# Fitting a nanobody to a helical face of a MerR regulator

A helical surface that mixes greasy and polar side chains poses a double problem: a binder must cover the hydrophobic groups while replacing any hydrogen bonds to water that it takes from the polar ones. Here that surface belongs to a DNA-binding transcriptional MerR regulator from Actinomycetes, and the binder is a nanobody. All structures and outcomes below are computed predictions, with no measured affinity behind them.

Target sequence: MPDVEDRLSIGDVAARTGLSVHTLRFYEREGILANPIERTVGGRRYYSSHDVAWLNLCLVLRGSGMPLPTIRRYTELARQGDGTEAERLALLREHEQSVLEQIRSLNQSLDLIRHKVAIYEDYLEGSVPLTD

Starting nanobody: QVQLQESGGGLVQAGGSLRLSCAASGRNFYILQMGWYRQAPGKERELVATIFVNGNANYADSVRGRFTIARDNAKNTVYLQMNSLNPEDTAVYYCNAIAFLSSKPGPYEYWGQGTQVTVSS

Predicted starting complex, target first:
Amino acid sequence: MPDVEDRLSIGDVAARTGLSVHTLRFYEREGILANPIERTVGGRRYYSSHDVAWLNLCLVLRGSGMPLPTIRRYTELARQGDGTEAERLALLREHEQSVLEQIRSLNQSLDLIRHKVAIYEDYLEGSVPLTD
Amino acid sequence: QVQLQESGGGLVQAGGSLRLSCAASGRNFYILQMGWYRQAPGKERELVATIFVNGNANYADSVRGRFTIARDNAKNTVYLQMNSLNPEDTAVYYCNAIAFLSSKPGPYEYWGQGTQVTVSS
């Protein structure tokens, strides 16, 4: 199994995640992406495979609509480790309810769209006039 | 612990196609991202493609338009359809996954053992 502690440049992280370097810098500033381990030589920035794995989790949370401050809080709690499991669960349960509400709203919209699609399909097949 | 099992490698003529598969197995894990990397002899391992749990995919420029990555979340399996193969695609292809385990705090990276793809001219 390959070594899980790679020396990854910010460009390597960008390639693996599909994000721009600009976006990665933003996530560093927001506390979402860990600051790179800087060595004394030249101030070069290196990331580990663990940093990429953690970033991927945060991107999934972000993509589901979780607010950035909440993602930051979740990250902080996870870094603290033992004893924060209940608070982390509470954050996730709150977000779960938010996602379920979004799904309900989208399903209502889908019902309307499906109704319109059916009406237009019938009209175009010549079976039923739109007004009748 | 998550284990990755690749399959589908082999010998194919230039212009041909292959489909690689990689199944993740283990207990109580959740996959955030899967991907394929490749390493030719004497070269560094390079990214081929990744796919997030939501279906968003990223490709290396050298394979864009020729390769397609897809996933079946129910089977925790990722596929790489490789079309229009040329000899420069010859490499060991490694499956990669980023996942978390319900018994551990952070996500981890996992690698398969690799499968050989050889494209003859």

Numbering runs sequentially along each chain and follows no antibody scheme. At the start, binder L32, F52, V53, I98, F100 and P107 cover the target helix from A53 to V60. Binder Q33 hydrogen-bonds to target N56 and the R16 backbone, while binder E109 forms a salt bridge with target R16 and a hydrogen bond to S49.

## The loops over the target helix

The first variant combines T to F at position 50, F to Y at position 100 and P to M at position 105, and ranks lower than the start. Binder F100 originally rests on target L57, while T50 and P105 graze target R16 and W54, respectively. The variant cannot be placed reliably, so the damage cannot be traced to a particular contact.

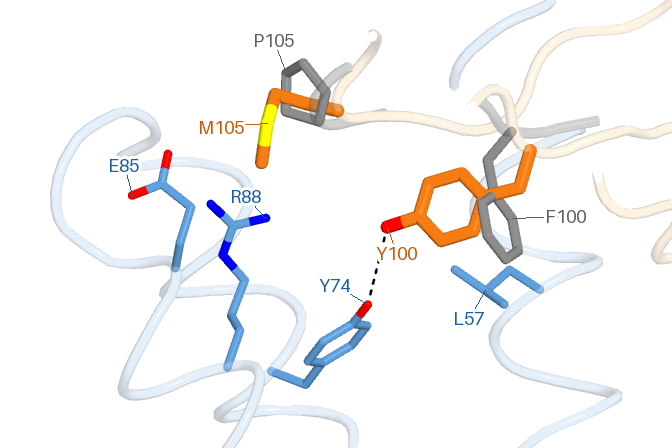
F to Y at position 100 and P to M at position 105, with old side chains gray, new ones orange, and target L57, Y74, E85 and R88 blue. Each close-up shows one of several predicted models, with close polar atoms joined by dashes; the description keeps to bonds found in a majority of the models.

Changing Q to Y at position 33, N to Q at position 58 and G to F at position 106 leaves the ranking about level. The pose shifts, and binder F106 lies against target A34, W54, T75, A78 and R79. However, Y33 lacks the glutamine's hydrogen bonds, and Q58 makes no lasting contact. Gains and losses may cancel, and the starting design is retained.

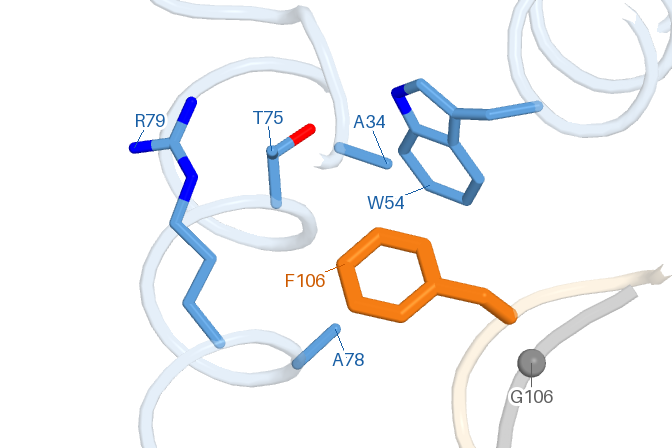
G to F at position 106, with target A34, W54, T75, A78 and R79.

Together, L to F at position 32, T to V at position 50 and V to F at position 53 are expected to hurt. Binder L32 normally meets target N56 and L57, and binder V53 meets target V60. Rings might crowd these positions, but no dependable pose is available to check.

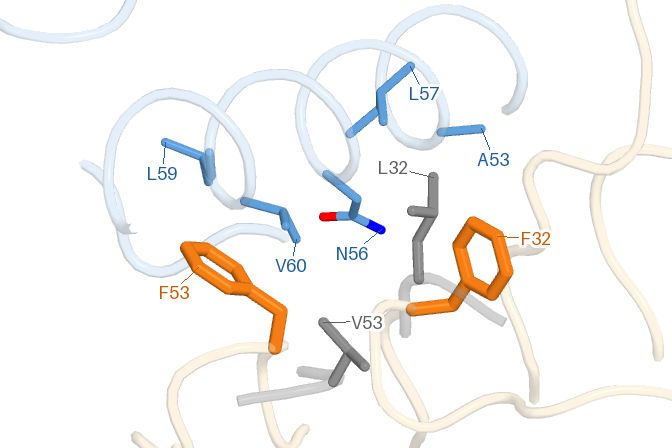
L to F at position 32 and V to F at position 53, with target N56, L57 and V60.

The single mutation N to H at position 58 ranks lower. The asparagine, in CDR2, brushes target T17 and G18, whereas histidine leaves the binder's placement uncertain. Even this light contact may sit where a ring fits poorly.

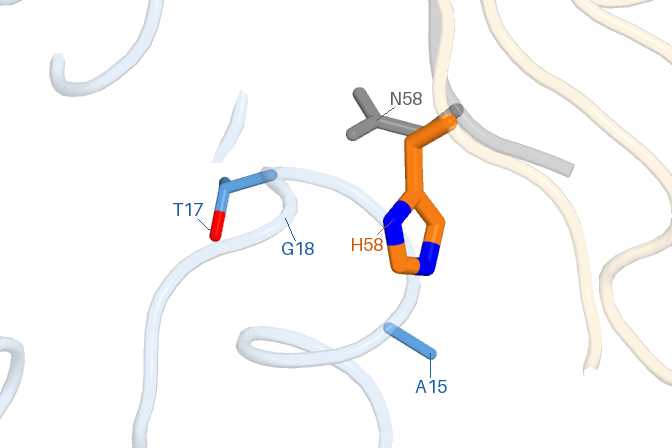
N to H at position 58, with target A15, T17 and G18.

On its own, L to F at position 32 is also expected to hurt, and again no clear pose emerges. Both residues are hydrophobic, so the preference for leucine beside target N56 and L57 probably reflects size and shape.

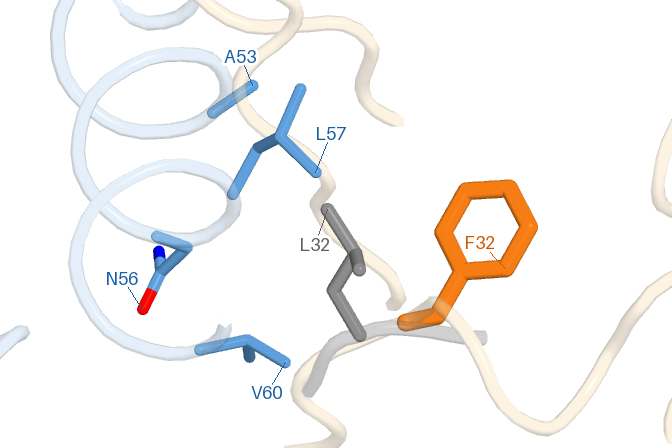
L to F at position 32, laid onto the earlier design's pose, with target A53, N56, L57 and V60.

A variant with L to W at position 32, F to Q at position 52 and I to S at position 98 ranks lower. Binder F52 had covered target T17, N56 and L59, and binder I98 had covered target A53. The new arrangement is unresolved, but both an oversized ring and the loss of hydrophobic cover are plausible causes.

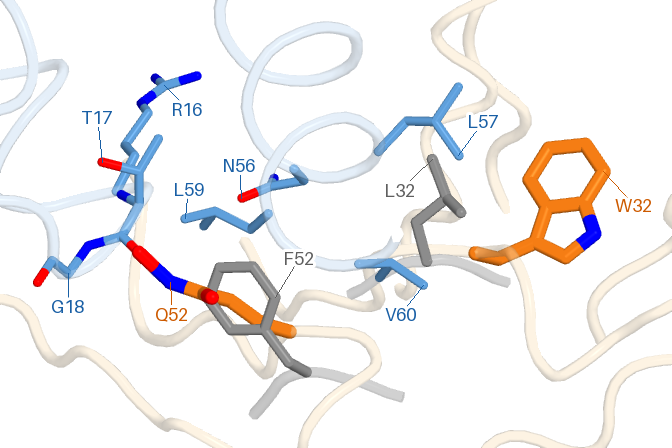
F to Q at position 52 and L to W at position 32, with target T17, N56, L57 and L59.

Combining T to K at position 50, P to I at position 105 and P to S at position 107 likewise ranks lower, without a trustworthy pose. Serine replaces a proline seated on target A53 and W54, and lysine may bring positive charge near target R16. Neither effect is isolated.

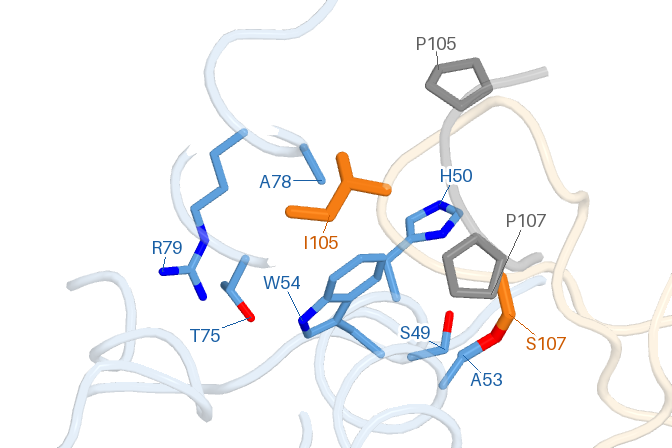
P to S at position 107 and P to I at position 105, with target residues including H50, A53 and W54.

## CDR2 and CDR3 at the ends of the helix

With N to F at position 54 and G to D at position 106, the nanobody ranks higher and becomes the best design so far. Binder F54 reaches target V60, where asparagine made no steady contact. Binder D106 hydrogen-bonds to target H50 and leans on W54, which glycine only skimmed. Binder R45 also gains a salt bridge to target E5. Hydrophobic packing at one end and a polar partner at the other both seem apt, though their shares cannot be separated.

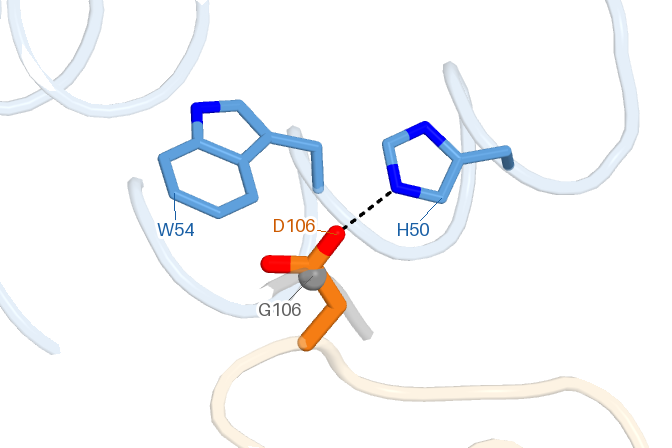
G to D at position 106, with target H50 and W54.

From this design, F to L at position 54 with N to T at position 58 ranks about the same and is not kept. Leucine loses touch with target V60. Threonine lacks the hydrogen bond that N58 now makes to the target A15 backbone, and binder T50 loses its bond to the target R16 backbone. The contacts do not explain why these losses cost so little.

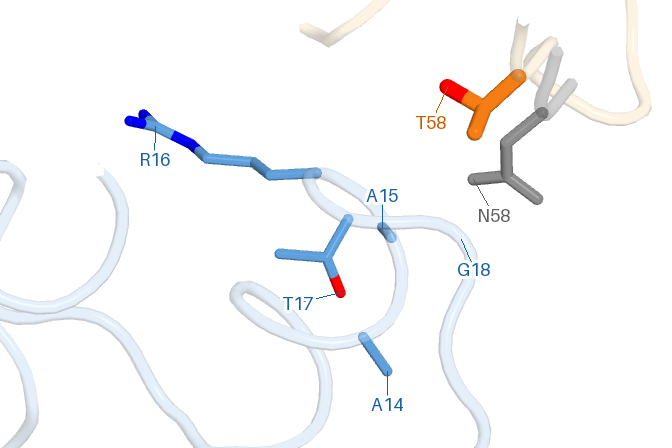
N to T at position 58, with target A14 through G18.

P to L at position 105 is expected to help and is carried forward. Proline has no persistent contact at this stage, and leucine only just reaches target E85 and R88. Elsewhere, binder Y108 settles against target H50, while the salt bridge from binder R45 disappears. The benefit may come from a CDR3 loop freed of proline's backbone constraint.

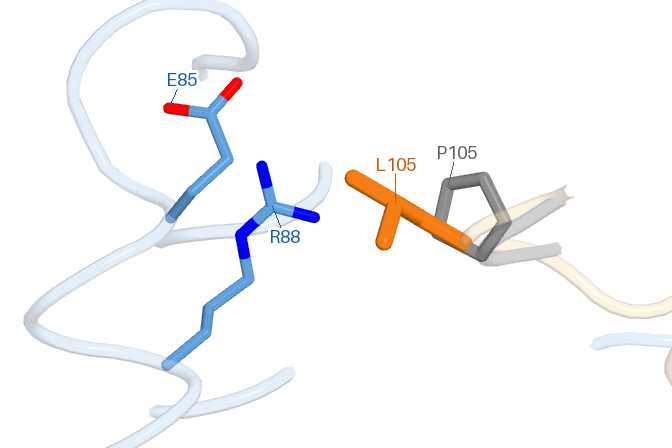
P to L at position 105, with target E85 and R88.

## The rim and the central contacts

F to L at position 29 makes no appreciable difference and is set aside. Neither side chain engages the target, although binder T50 loses its hydrogen bond to the target R16 backbone.

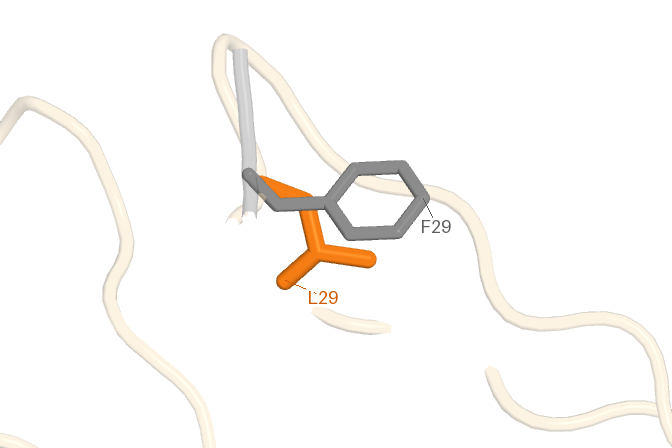
F to L at position 29, with no target residue close enough to draw.

The combination of F to L at position 52, F to Y at position 100 and L to I at position 105 ranks far lower. Binder Y100 still lies on target L57, and I105 remains marginal. The clearest change is at position 52, where a ring covering target N56 and L59 gives way to a leucine that scarcely reaches N56. That lost packing is the likeliest cause, though binder T50 also loses its backbone bond.

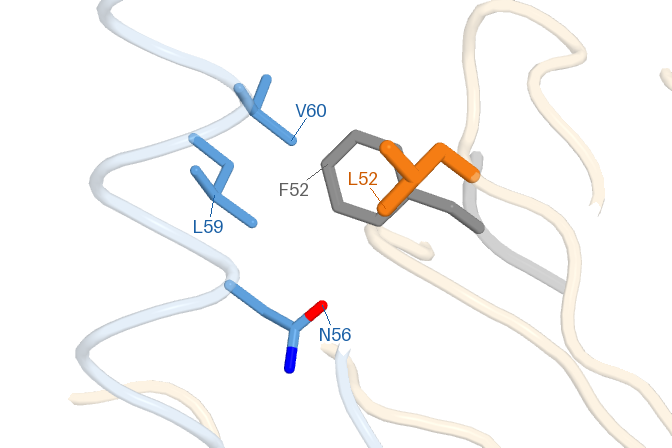
F to L at position 52, with target N56, L59 and V60.

F to L at position 29 returns alongside N to E at position 56 and L to T at position 101. This variant ranks higher and becomes the best design so far. None of these binder positions holds a steady target contact before or after, so the contacts leave the gain unexplained.

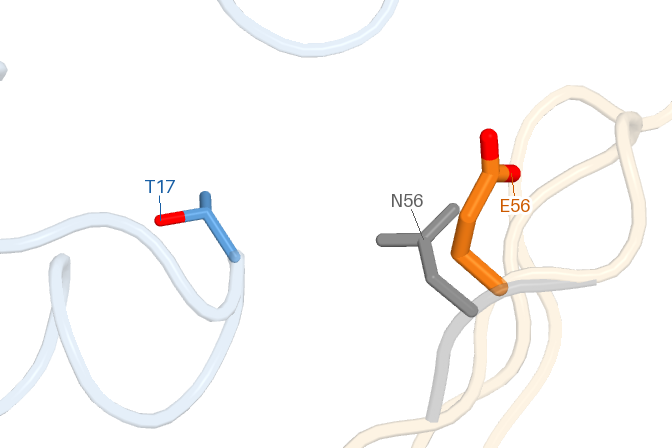
N to E at binder position 56, with target T17.

Introducing F to M at position 54, N to F at position 58 and L to R at position 105 is expected to hurt badly. Binder R105 forms salt bridges with target D82 and E85, but sits near the like charge of R88. Meanwhile, M54 gives up the ring's contacts with target V60 and G63, and binder positions 58 and 50 lose their hydrogen bonds to the target backbone. The new charge pairs apparently cannot offset the accompanying changes.

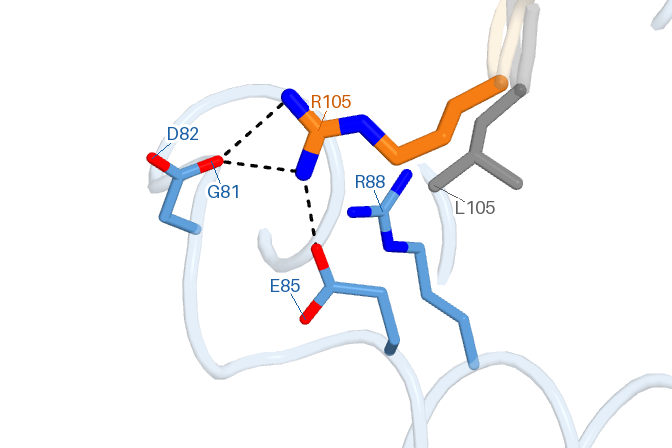
L to R at position 105, with target G81, D82, E85 and R88.

## The polar contacts of CDR1 and CDR3

A variant carrying N to G at position 28, Q to N at position 33 and A to T at position 57 ranks higher and is adopted. Positions 28 and 57 make no steady contact. The shorter N33 keeps the hydrogen bond to target N56 but releases the R16 backbone, and binder E109 regains its bond to target S49. Binder Y37 and T50 lose hydrogen bonds to target R16, and binder L47 leaves target A15. The interface may sit more comfortably, but this mixed exchange does not establish why.

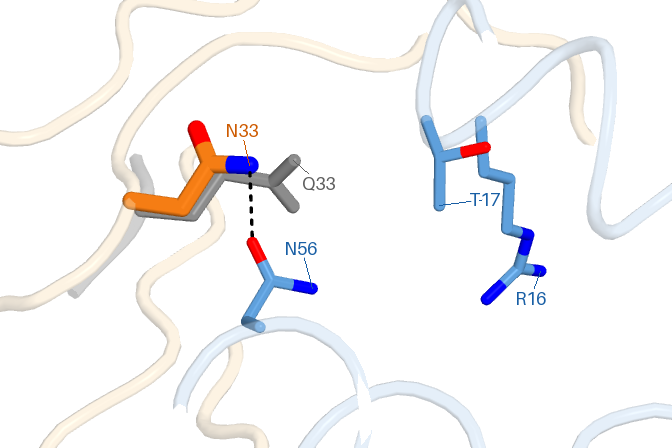
Q to N at position 33, with target R16, T17 and N56.

N to L at position 33 with Y to D at position 108 ranks lower. Leucine's side chain cannot hydrogen-bond to target N56, and aspartate trades tyrosine's packing against target H50 for a glancing contact with A53. Binder E109 also loses its bond to target S49. Either mutation could be responsible.

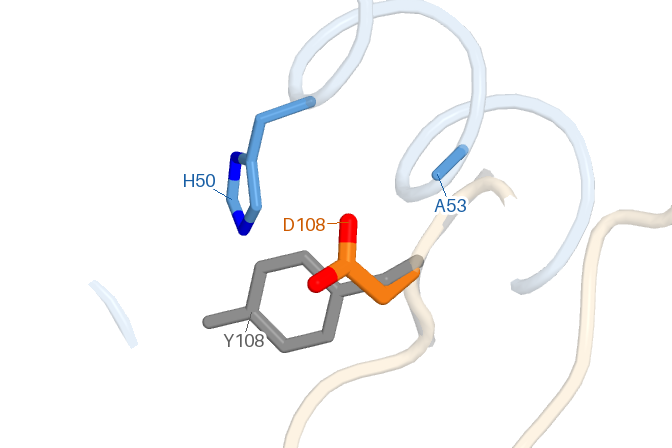
Y to D at position 108, with target H50 and A53.

## The interface as a whole

The best design overall is the variant that introduces G28, N33 and T57, retaining L29, F54, E56, T101, L105 and D106 from earlier steps. It ranks far higher than the start, and its interface is predicted with confidence.

Final nanobody: QVQLQESGGGLVQAGGSLRLSCAASGRGLYILNMGWYRQAPGKERELVATIFVFGETNYADSVRGRFTIARDNAKNTVYLQMNSLNPEDTAVYYCNAIAFTSSKLDPYEYWGQGTQVTVSS

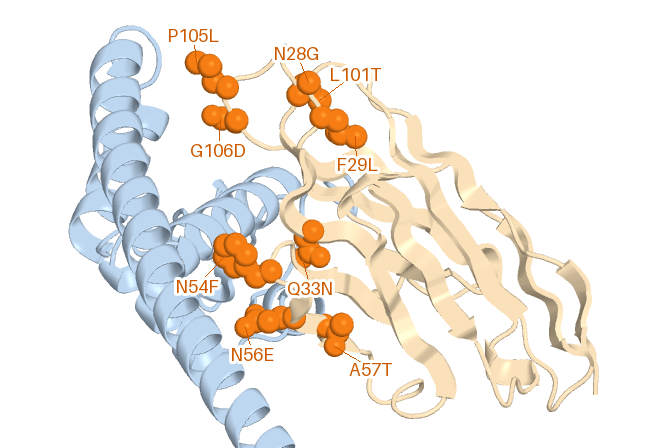
The final complex, with the target pale blue, the binder pale orange and side chains that differ from the start as orange spheres.

The predictions favor hydrophobic cover along the target helix from A53 to G63. Binder L32, I98 and P107 supply aliphatic surfaces, while F100 rests on target L57, F52 on target L59 and V60, and F54 on target V60 and G63. Around this core they favor matched polar groups: binder N33 for target N56, binder N58 for the target A15 and R16 backbone, binder D106 for target H50, and binder E109 for target R16 and S49. Binder Y108 adds a ring against target H50, and framework Y37 and L47 lie against target R16. At binder position 105, leucine is preferred to proline.

The clearest things to avoid are rings at binder positions 32 and 58, where single mutations are expected to hurt. Evidence from combined mutations argues more tentatively against shrinking F52, replacing T50, or giving up established packing and hydrogen bonds for salt bridges at the rim.